Nanobody variants against an EthD domain-containing protein

The target was a bacterial EthD domain-containing protein.

Target sequence: MLGSKPYLLVRASLDPSVMEDFQRWYGEIHLPHMMDIPGIVRAYRTDWTRGGTNWAAFYEFDNEESIQEALASPQARVARLDWERWLPHVSELTVEVYASLSPLPTYHHWN

Starting nanobody, numbered sequentially along the chain: QVQLVESGGGLVQAGGSLRLSCAASGSGINVIIMGWYRQAPGKQRELVAAIFDSGSIFYGDFVKGRFTISRGNAKNTVYLQMNSLSVEDTAVYYCAAFVRVSSTRWRLYWGQGTQVTVSS

Here is the predicted structure of the unmutated complex.
């Protein structure tokens, strides 16, 4: 069930000219490093975003108790280092942890 | 709320030296990565040097031992000693910091940049 687990949200604004190379690198290099982090059990990536940021990824933690250990792990350090080559092309980067996501009701009788 | 204050840029002759400094300020912050990037006119911004809270240091390939990054005792200040400067080092140098601003939030901040000009 979406919203029942803690999530790590990474949002970035990347130069559009590097996005294709970035997404290839993400799948080949960064995603495997993220999945090596103890306690991360699933990853989601947006195909595109509108508004301020143009890229985002979500990572589910197994449970809330594992969050601090995961973020302090050697594997998390490797994953943070991965961004070095891309920071010249990044105007915004945020990382946030959410304890859970709550689904909103589906509205189908507006008006 | 987090501000990066850069200083130390200017005009220098080829072969000379400059020292850049950058201080991060803000309440309750923990600096994870701090470093320097540069951008020359018509070129892409590129890594010069970065230092991690672990003490790990990374340099751009063009540095070739000429520059040294170091961190102040409080870990919120970073210095870049630039030696053996050449005209090709002329650029705007930007301080950047990836900062833990709360128990659940990290954010990348950029300074305004400081001009370094190397004359032949």
């Amino acid at each position: 069930m979406l919203g029942s687990k803690p999530y790590l949200l990474v949002r970035a604004s990347l130069d559009p000219s590097v996005m294709e190379d970035f997404q290839r690198w993400y799948g080949e290099i960064h995603l495997p490093h993220m999945m090596d982090i103890p306690g991360i059990v699933r990853a989601y990536r947006t195909d595109w975003t509108r508004g301020g940021t143009n890229w985002a990824a979500f990572y589910e933690f197994d449970n809330e108790e594992s969050i601090q250990e995961a973020l302090a792990s050697p594997q998390a350090r490797v994953a943070r280092l991965d961004w070095e080559r891309w920071l010249p092309h990044v105007s915004e980067l945020t990382v946030e942890v959410y304890a859970s996501l709550s689904p909103l009701p589906t509205y189908h009788h507006w008006n | 709320q987090v501000q990066l204050v850069e200083s130390g840029g200017g005009l220098v002759q080829a072969g000379g030296s400059l020292r850049l400094s950058c201080a991060a300020s803000g309440s309750g912050i923990n600096v994870i990565i701090m470093g320097w990037y540069r951008q020359a006119p018509g070129k892409q911004r590129e890594l010069v040097a970065a230092i991690f809270d672990s003490g790990s240091i990374f340099y751009g390939d063009f540095v070739k031992g000429r520059f040294t990054i170091s961190r102040g005792n409080a870990k919120n200040t970073v210095y870049l000693q630039m030696n053996s400067l050449s005209v090709e080092d002329t650029a705007v140098y930007y301080c950047a910091a990836f900062v833990r601003v709360s128990s659940t939030r990290w954010r990348l901040y950029w300074g305004q940049g400081t001009q370094v000009t190397v004359s032949s």

All structures and binding outcomes here were predicted by computation, and none was measured.

1. The first candidate changed R to Y at position 105, in the binder's CDR3. R105 had rested against target E96 and formed a salt bridge with it. With this mutation, the complex was predicted to be more stable, and the candidate became the current lead. Y105 gave up the salt bridge but touched both T94 and E96 on a target strand. Among other shifts, binder R45 gained a hydrogen bond to the backbone of target V90, and binder R100 gained one to target Q68. Covering the strand with a ring may have mattered more than pairing charges.

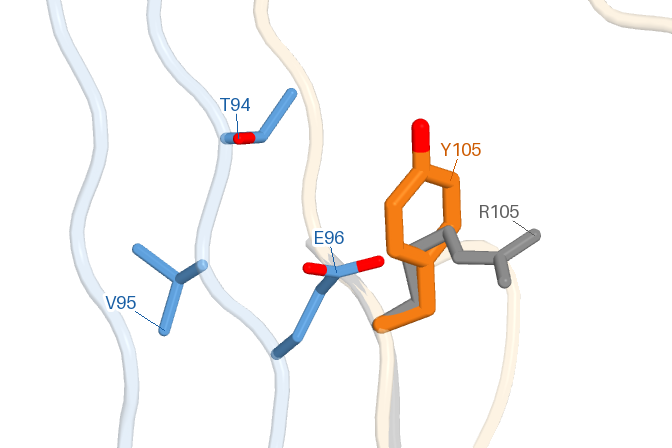
R to Y at position 105 beside target T94, V95 and E96, with the old side chain gray, the new one orange and target residues blue. Here and below, any dashes link polar atoms that lie close in one sampled model; a bond that most other predictions lack is treated as absent in the text.

2. Next came Y to K at position 105, replacing the ring that lay against target T94 and E96. This variant was predicted to bind worse, so tyrosine stayed. K105 touched both residues and formed a salt bridge with E96, but the hydrogen bonds from binder R45 and R100 disappeared. A flexible, charged chain seemed a poor substitute for the ring.

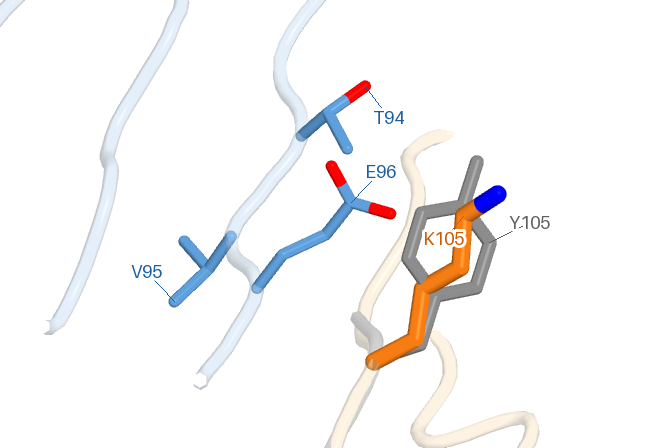
Y to K at position 105, with target T94, V95 and E96.

3. In CDR2, F to Y at position 52 altered a ring that touched L81 and E84 on a target helix. The modelled variant associated with the target about as readily as the current lead and was not kept. Y52 retained only the L81 contact, while binder F58 also reached L81. Small gains and losses may have cancelled out.

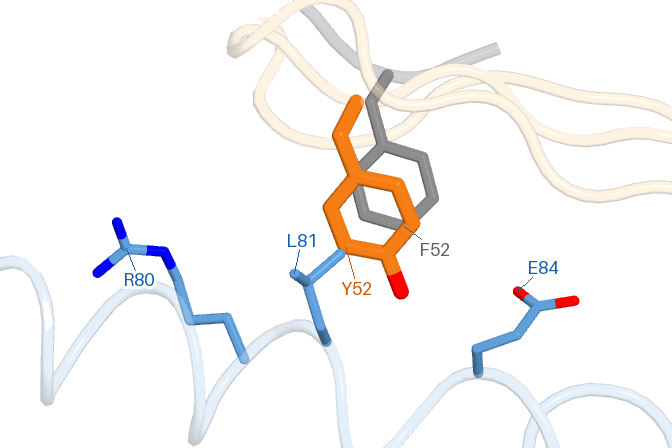
F to Y at position 52, with target R80, L81 and E84.

4. The mutation R to E at position 107 reversed the charge of a CDR3 residue lying against target T94. The predicted complex was far less stable, and arginine was retained. E107 still touched T94, but binder R45 and R100 lost their hydrogen bonds, and binder Y37 lost contact with target P88. A negative charge may have been unwelcome near the strand carrying target E96.

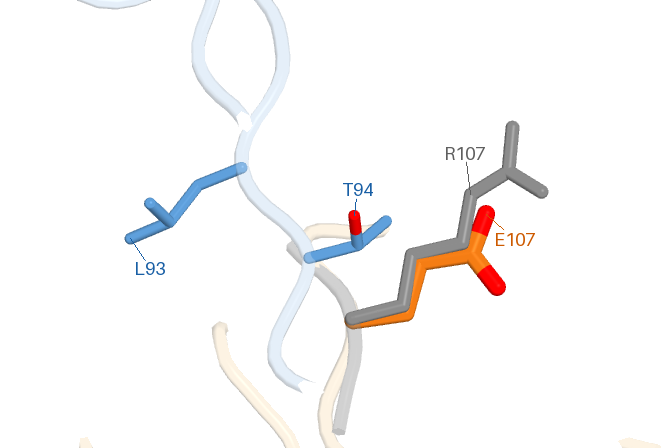
R to E at position 107, with target L93 and T94.

5. This candidate changed F to Y at position 58, a CDR2 residue resting on target E84. It was expected to bind about equally well, and the current lead stood. Y58 kept the contact and added a hydrogen bond to E84. Such a bond can bring little net benefit when both partners could otherwise bond to water.

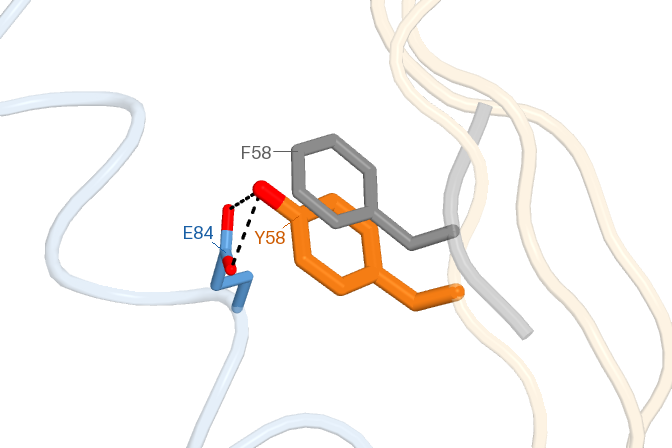
F to Y at position 58, with target E84.

6. In CDR3, W to F at position 106 replaced a residue that touched target L71, V95 and V97 and shared a backbone hydrogen bond with V95. The variant was predicted to associate about as readily as the current lead, which kept its tryptophan. F106 lost the V97 contact but preserved the rest, suggesting that a smaller aromatic ring could do most of the same work.

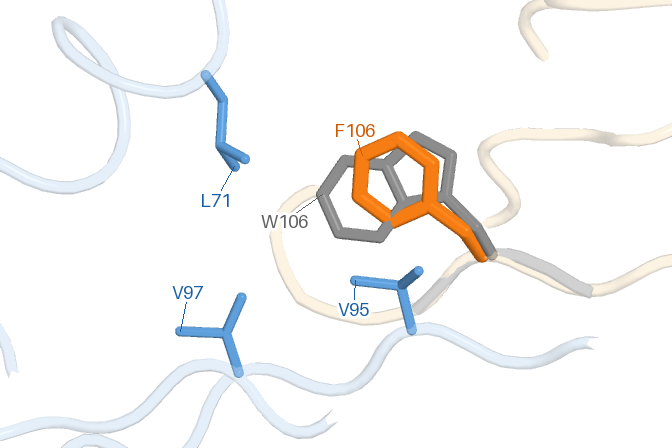
W to F at position 106, with target L71, V95 and V97.

7. Two mutations came together: F to T at position 58 in CDR2 and V to I at position 99 in CDR3. F58 had touched target E84, while V99 had no consistent target contact. With both in place, the computed complex was more stable, and this candidate became the current lead. T58 touched E84 and hydrogen-bonded to it, whereas I99 still made no steady contact. Neither mutation was tried alone, so neither could take the credit, especially as a hydrogen bond from Y58 had brought no clear gain.

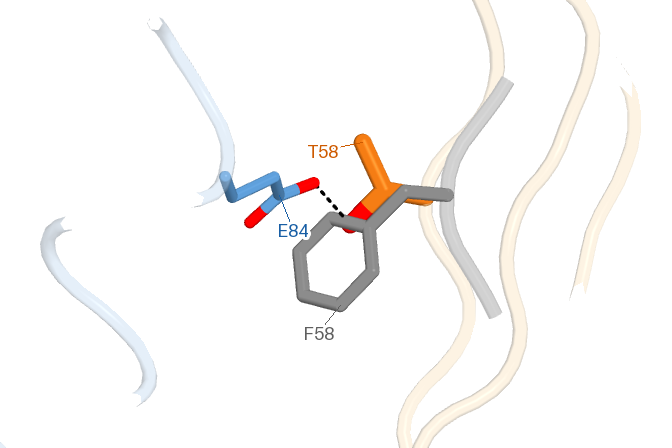
F to T at position 58, with target E84.

8. The mutation W to P at position 106 replaced the residue that lay against target L71, V95 and V97 and paired with the V95 backbone. Predicted binding was far worse, and tryptophan stayed. No reliable bound arrangement emerged, so new contacts could not be assigned. Proline lacks both a backbone amide hydrogen and a broad aromatic face, and it plausibly disrupted strand pairing and packing together.

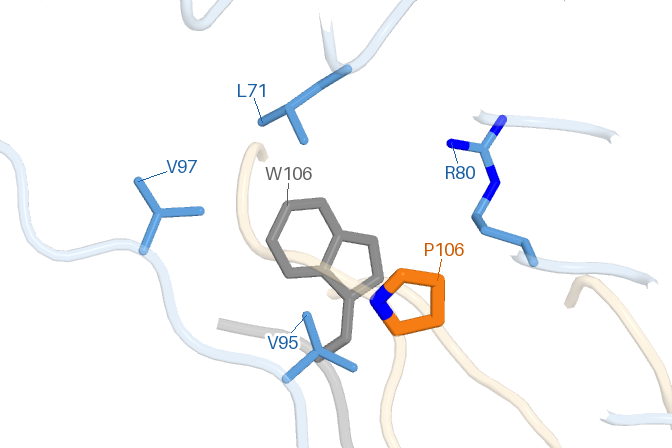
W to P at position 106, with target L71, R80, V95 and V97.

9. This candidate combined W to V at position 106 with R to W at position 107. In the current lead, W106 touched target L71, V95 and V97, and R107 touched target T94. The variant was expected to associate far less readily and was set aside. It could not be placed on the target with confidence. Losing the ring at 106, exchanging charge for bulk at 107, or both could have been responsible.

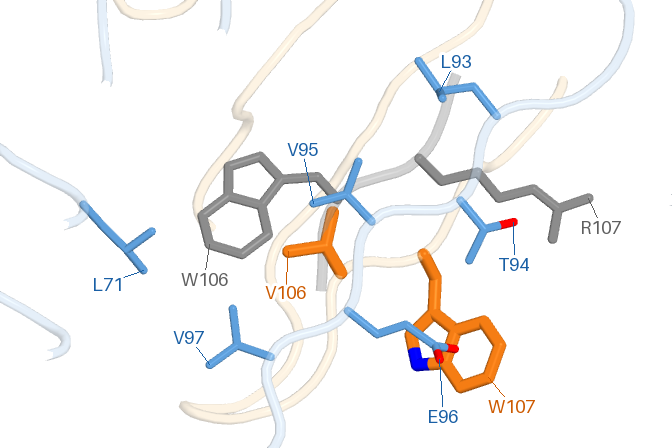
W to V at position 106 and R to W at position 107, with target L71, L93, T94, V95, E96 and V97.

10. Within CDR3, F to M at position 98 was paired with S to T at position 103. F98 had pressed against target L93, while S103 only grazed target Q68. The modelled complex was far less stable, so neither mutation was kept. M98 still touched L93, and T103 had no steady contact. Binder R45 lost its hydrogen bond to target V90, and binder W106 lost contact with target V97. The rigid ring at 98 may have helped seat the loop, though the two effects could not be separated.

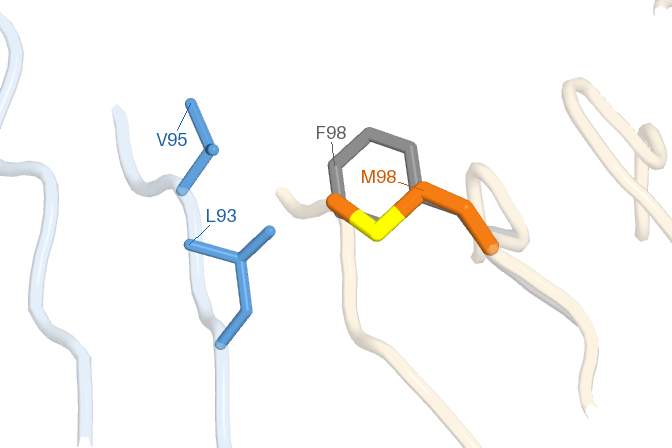
F to M at position 98, with target L93 and V95.

11. The mutation Y to R at position 105 put the starting residue back where tyrosine touched target T94 and E96. This variant was computed to bind worse, and Y105 remained. R105 touched only E96, this time without a salt bridge, and binder R45 lost its hydrogen bond to target V90. As in the earlier comparisons, the site appeared to prefer the ring to a long, positively charged side chain.

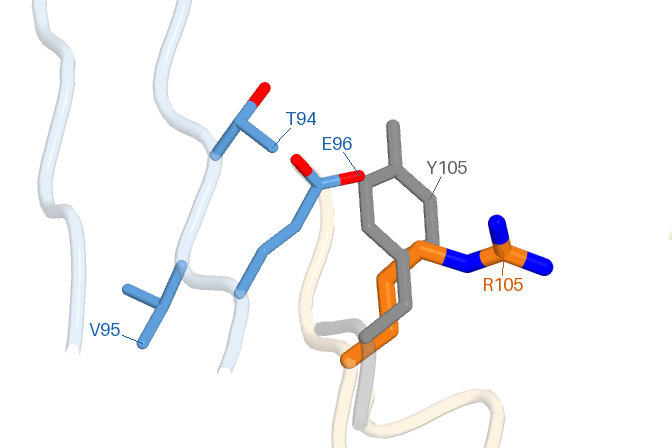
Y to R at position 105, with target T94, V95 and E96.

12. In CDR2, F to L at position 52 replaced the ring lying against target L81 and E84. The variant was predicted to associate far more readily, and it became the current lead. L52 kept both contacts, binder I33 now reached the same two residues, and binder Q44 gained a hydrogen bond to target S17. A few contacts were lost, including the bond from binder R45 to target V90. Leucine, smaller than phenylalanine or tyrosine, may have let the neighboring binder surface settle against the helix.

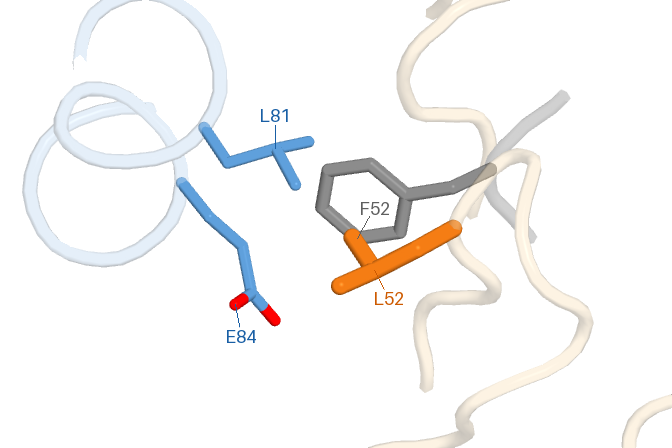
F to L at position 52, with target L81 and E84.

13. The next candidate changed F to L at position 98, where the CDR3 ring met target L93. Its predicted complex was less stable, so phenylalanine stayed. L98 only brushed L93, and binder L52 lost contact with target E84, although binder S54 gained a hydrogen bond to target R77. Leucine probably lacked the size and shape to fill this space.

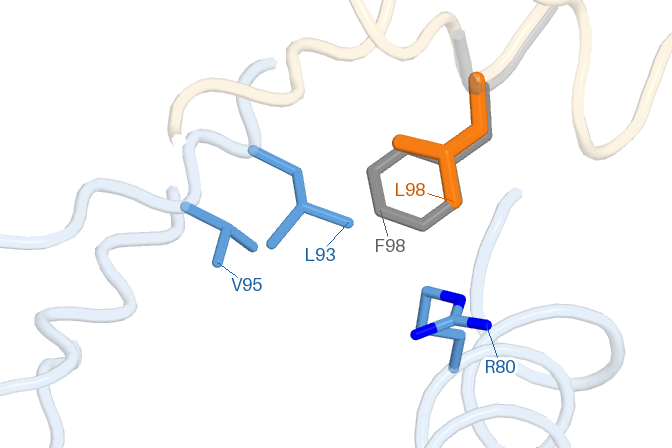
F to L at position 98, with target R80, L93 and V95.

14. In CDR1, N to I at position 30 altered a residue with no consistent target contact. The variant was expected to bind about equally well and was not adopted. I30 made no steady contact either, which likely explained the indifference. Binder T58 lost its hydrogen bond to target E84 at no evident cost.

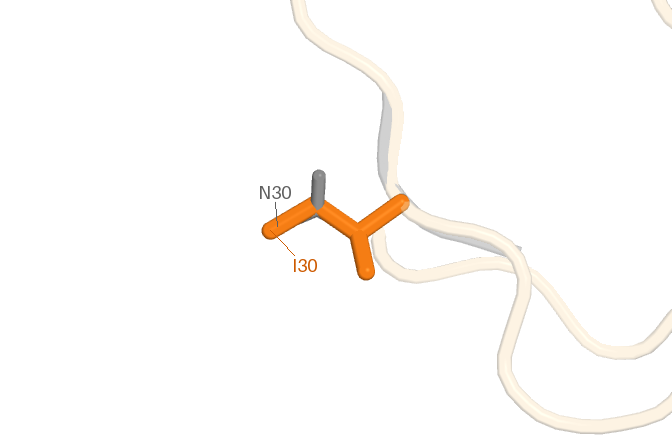
N to I at position 30, with no target residue close enough to be drawn.

15. This candidate joined D to K at position 53 in CDR2 with L to N at position 108 in CDR3. D53 had formed a salt bridge with target R77. L108 had touched target L87, V90 and L93 and paired with the L93 backbone. The modelled variant associated less readily, and the current lead stood. The binder sat differently on the target, with K53 making no steady contact and N108 touching target S91 and bonding to its backbone. Losing either the charge pair or the hydrophobic packing could have accounted for the result.

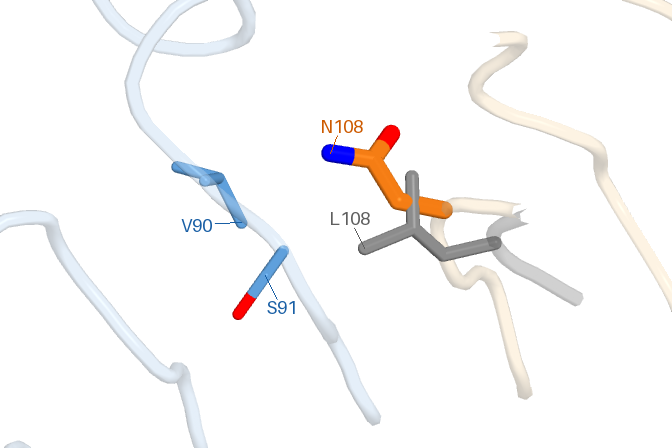
L to N at position 108, with target V90 and S91 and the old binder laid onto the new pose.

16. The mutation S to V at position 54 changed a CDR2 residue that only just reached target R77. The complex was predicted to be about as stable as before, and serine was retained. V54 lay against target R77 and L81, while binder T58 lost its hydrogen bond to target E84. The added packing was apparently worth little overall.

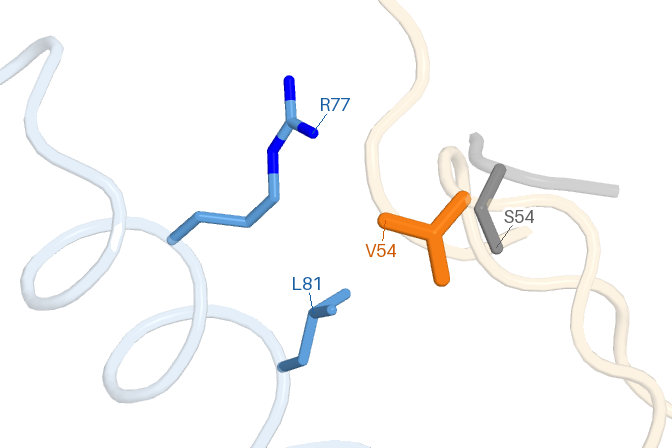
S to V at position 54, with target R77 and L81.

17. In CDR2, T to K at position 58 replaced the residue that hydrogen-bonded to target E84. Predicted binding was about equal, so threonine stayed. K58 rested against E84 without a salt bridge, and binder D53 gained a backbone hydrogen bond to target R77. Position 58 seemed to tolerate quite different side chains.

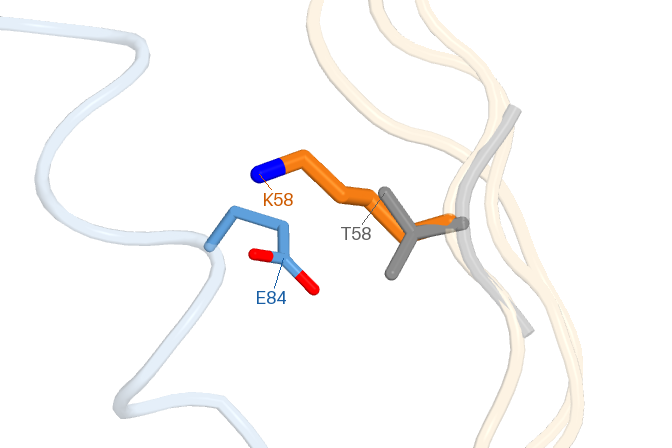
T to K at position 58, with target E84.

The best design overall was candidate 12, which was predicted to bind far better than the starting nanobody and had a confidently modelled interface. It carried F to L at position 52, F to T at position 58, V to I at position 99 and R to Y at position 105.

Final sequence: QVQLVESGGGLVQAGGSLRLSCAASGSGINVIIMGWYRQAPGKQRELVAAILDSGSITYGDFVKGRFTISRGNAKNTVYLQMNSLSVEDTAVYYCAAFIRVSSTYWRLYWGQGTQVTVSS

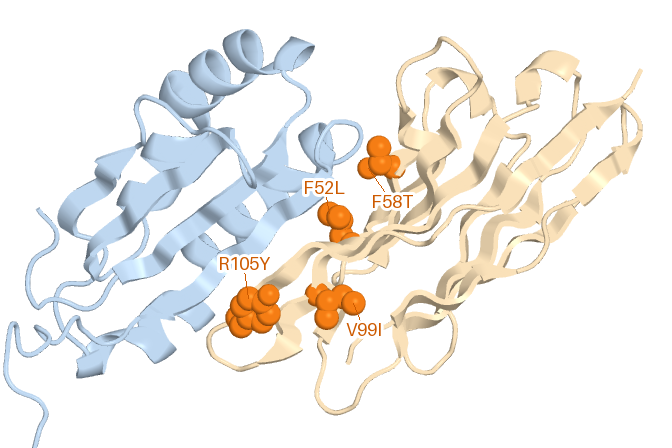
The whole final complex, with the target pale blue, the binder pale orange and the side chains that differ from the start as orange spheres.

Against this target, the predictions favored a CDR3 that ran alongside a target strand, with binder T104, W106 and L108 making backbone hydrogen bonds to target V97, V95 and L93, respectively. They preferred phenylalanine to leucine at binder position 98, tyrosine to arginine or lysine at 105, and arginine to glutamate at 107. Either tryptophan or phenylalanine served at 106. Against the target helix carrying L81 and E84, they preferred a compact leucine at binder position 52 to an aromatic ring. The best design also paired binder D53 with target R77, while its framework residues Y37, R45 and W110 covered the target stretch from L87 to S91.

Binder positions 30, 54 and 58 tolerated the single mutations tried, and an extra contact at 54 or 58 did not by itself improve predicted binding. The predictions weighed most clearly against proline at 106 and glutamate at 107. They also disfavored three pairs whose members were not tested separately: valine at 106 with tryptophan at 107, methionine at 98 with threonine at 103, and, less severely, lysine at 53 with asparagine at 108.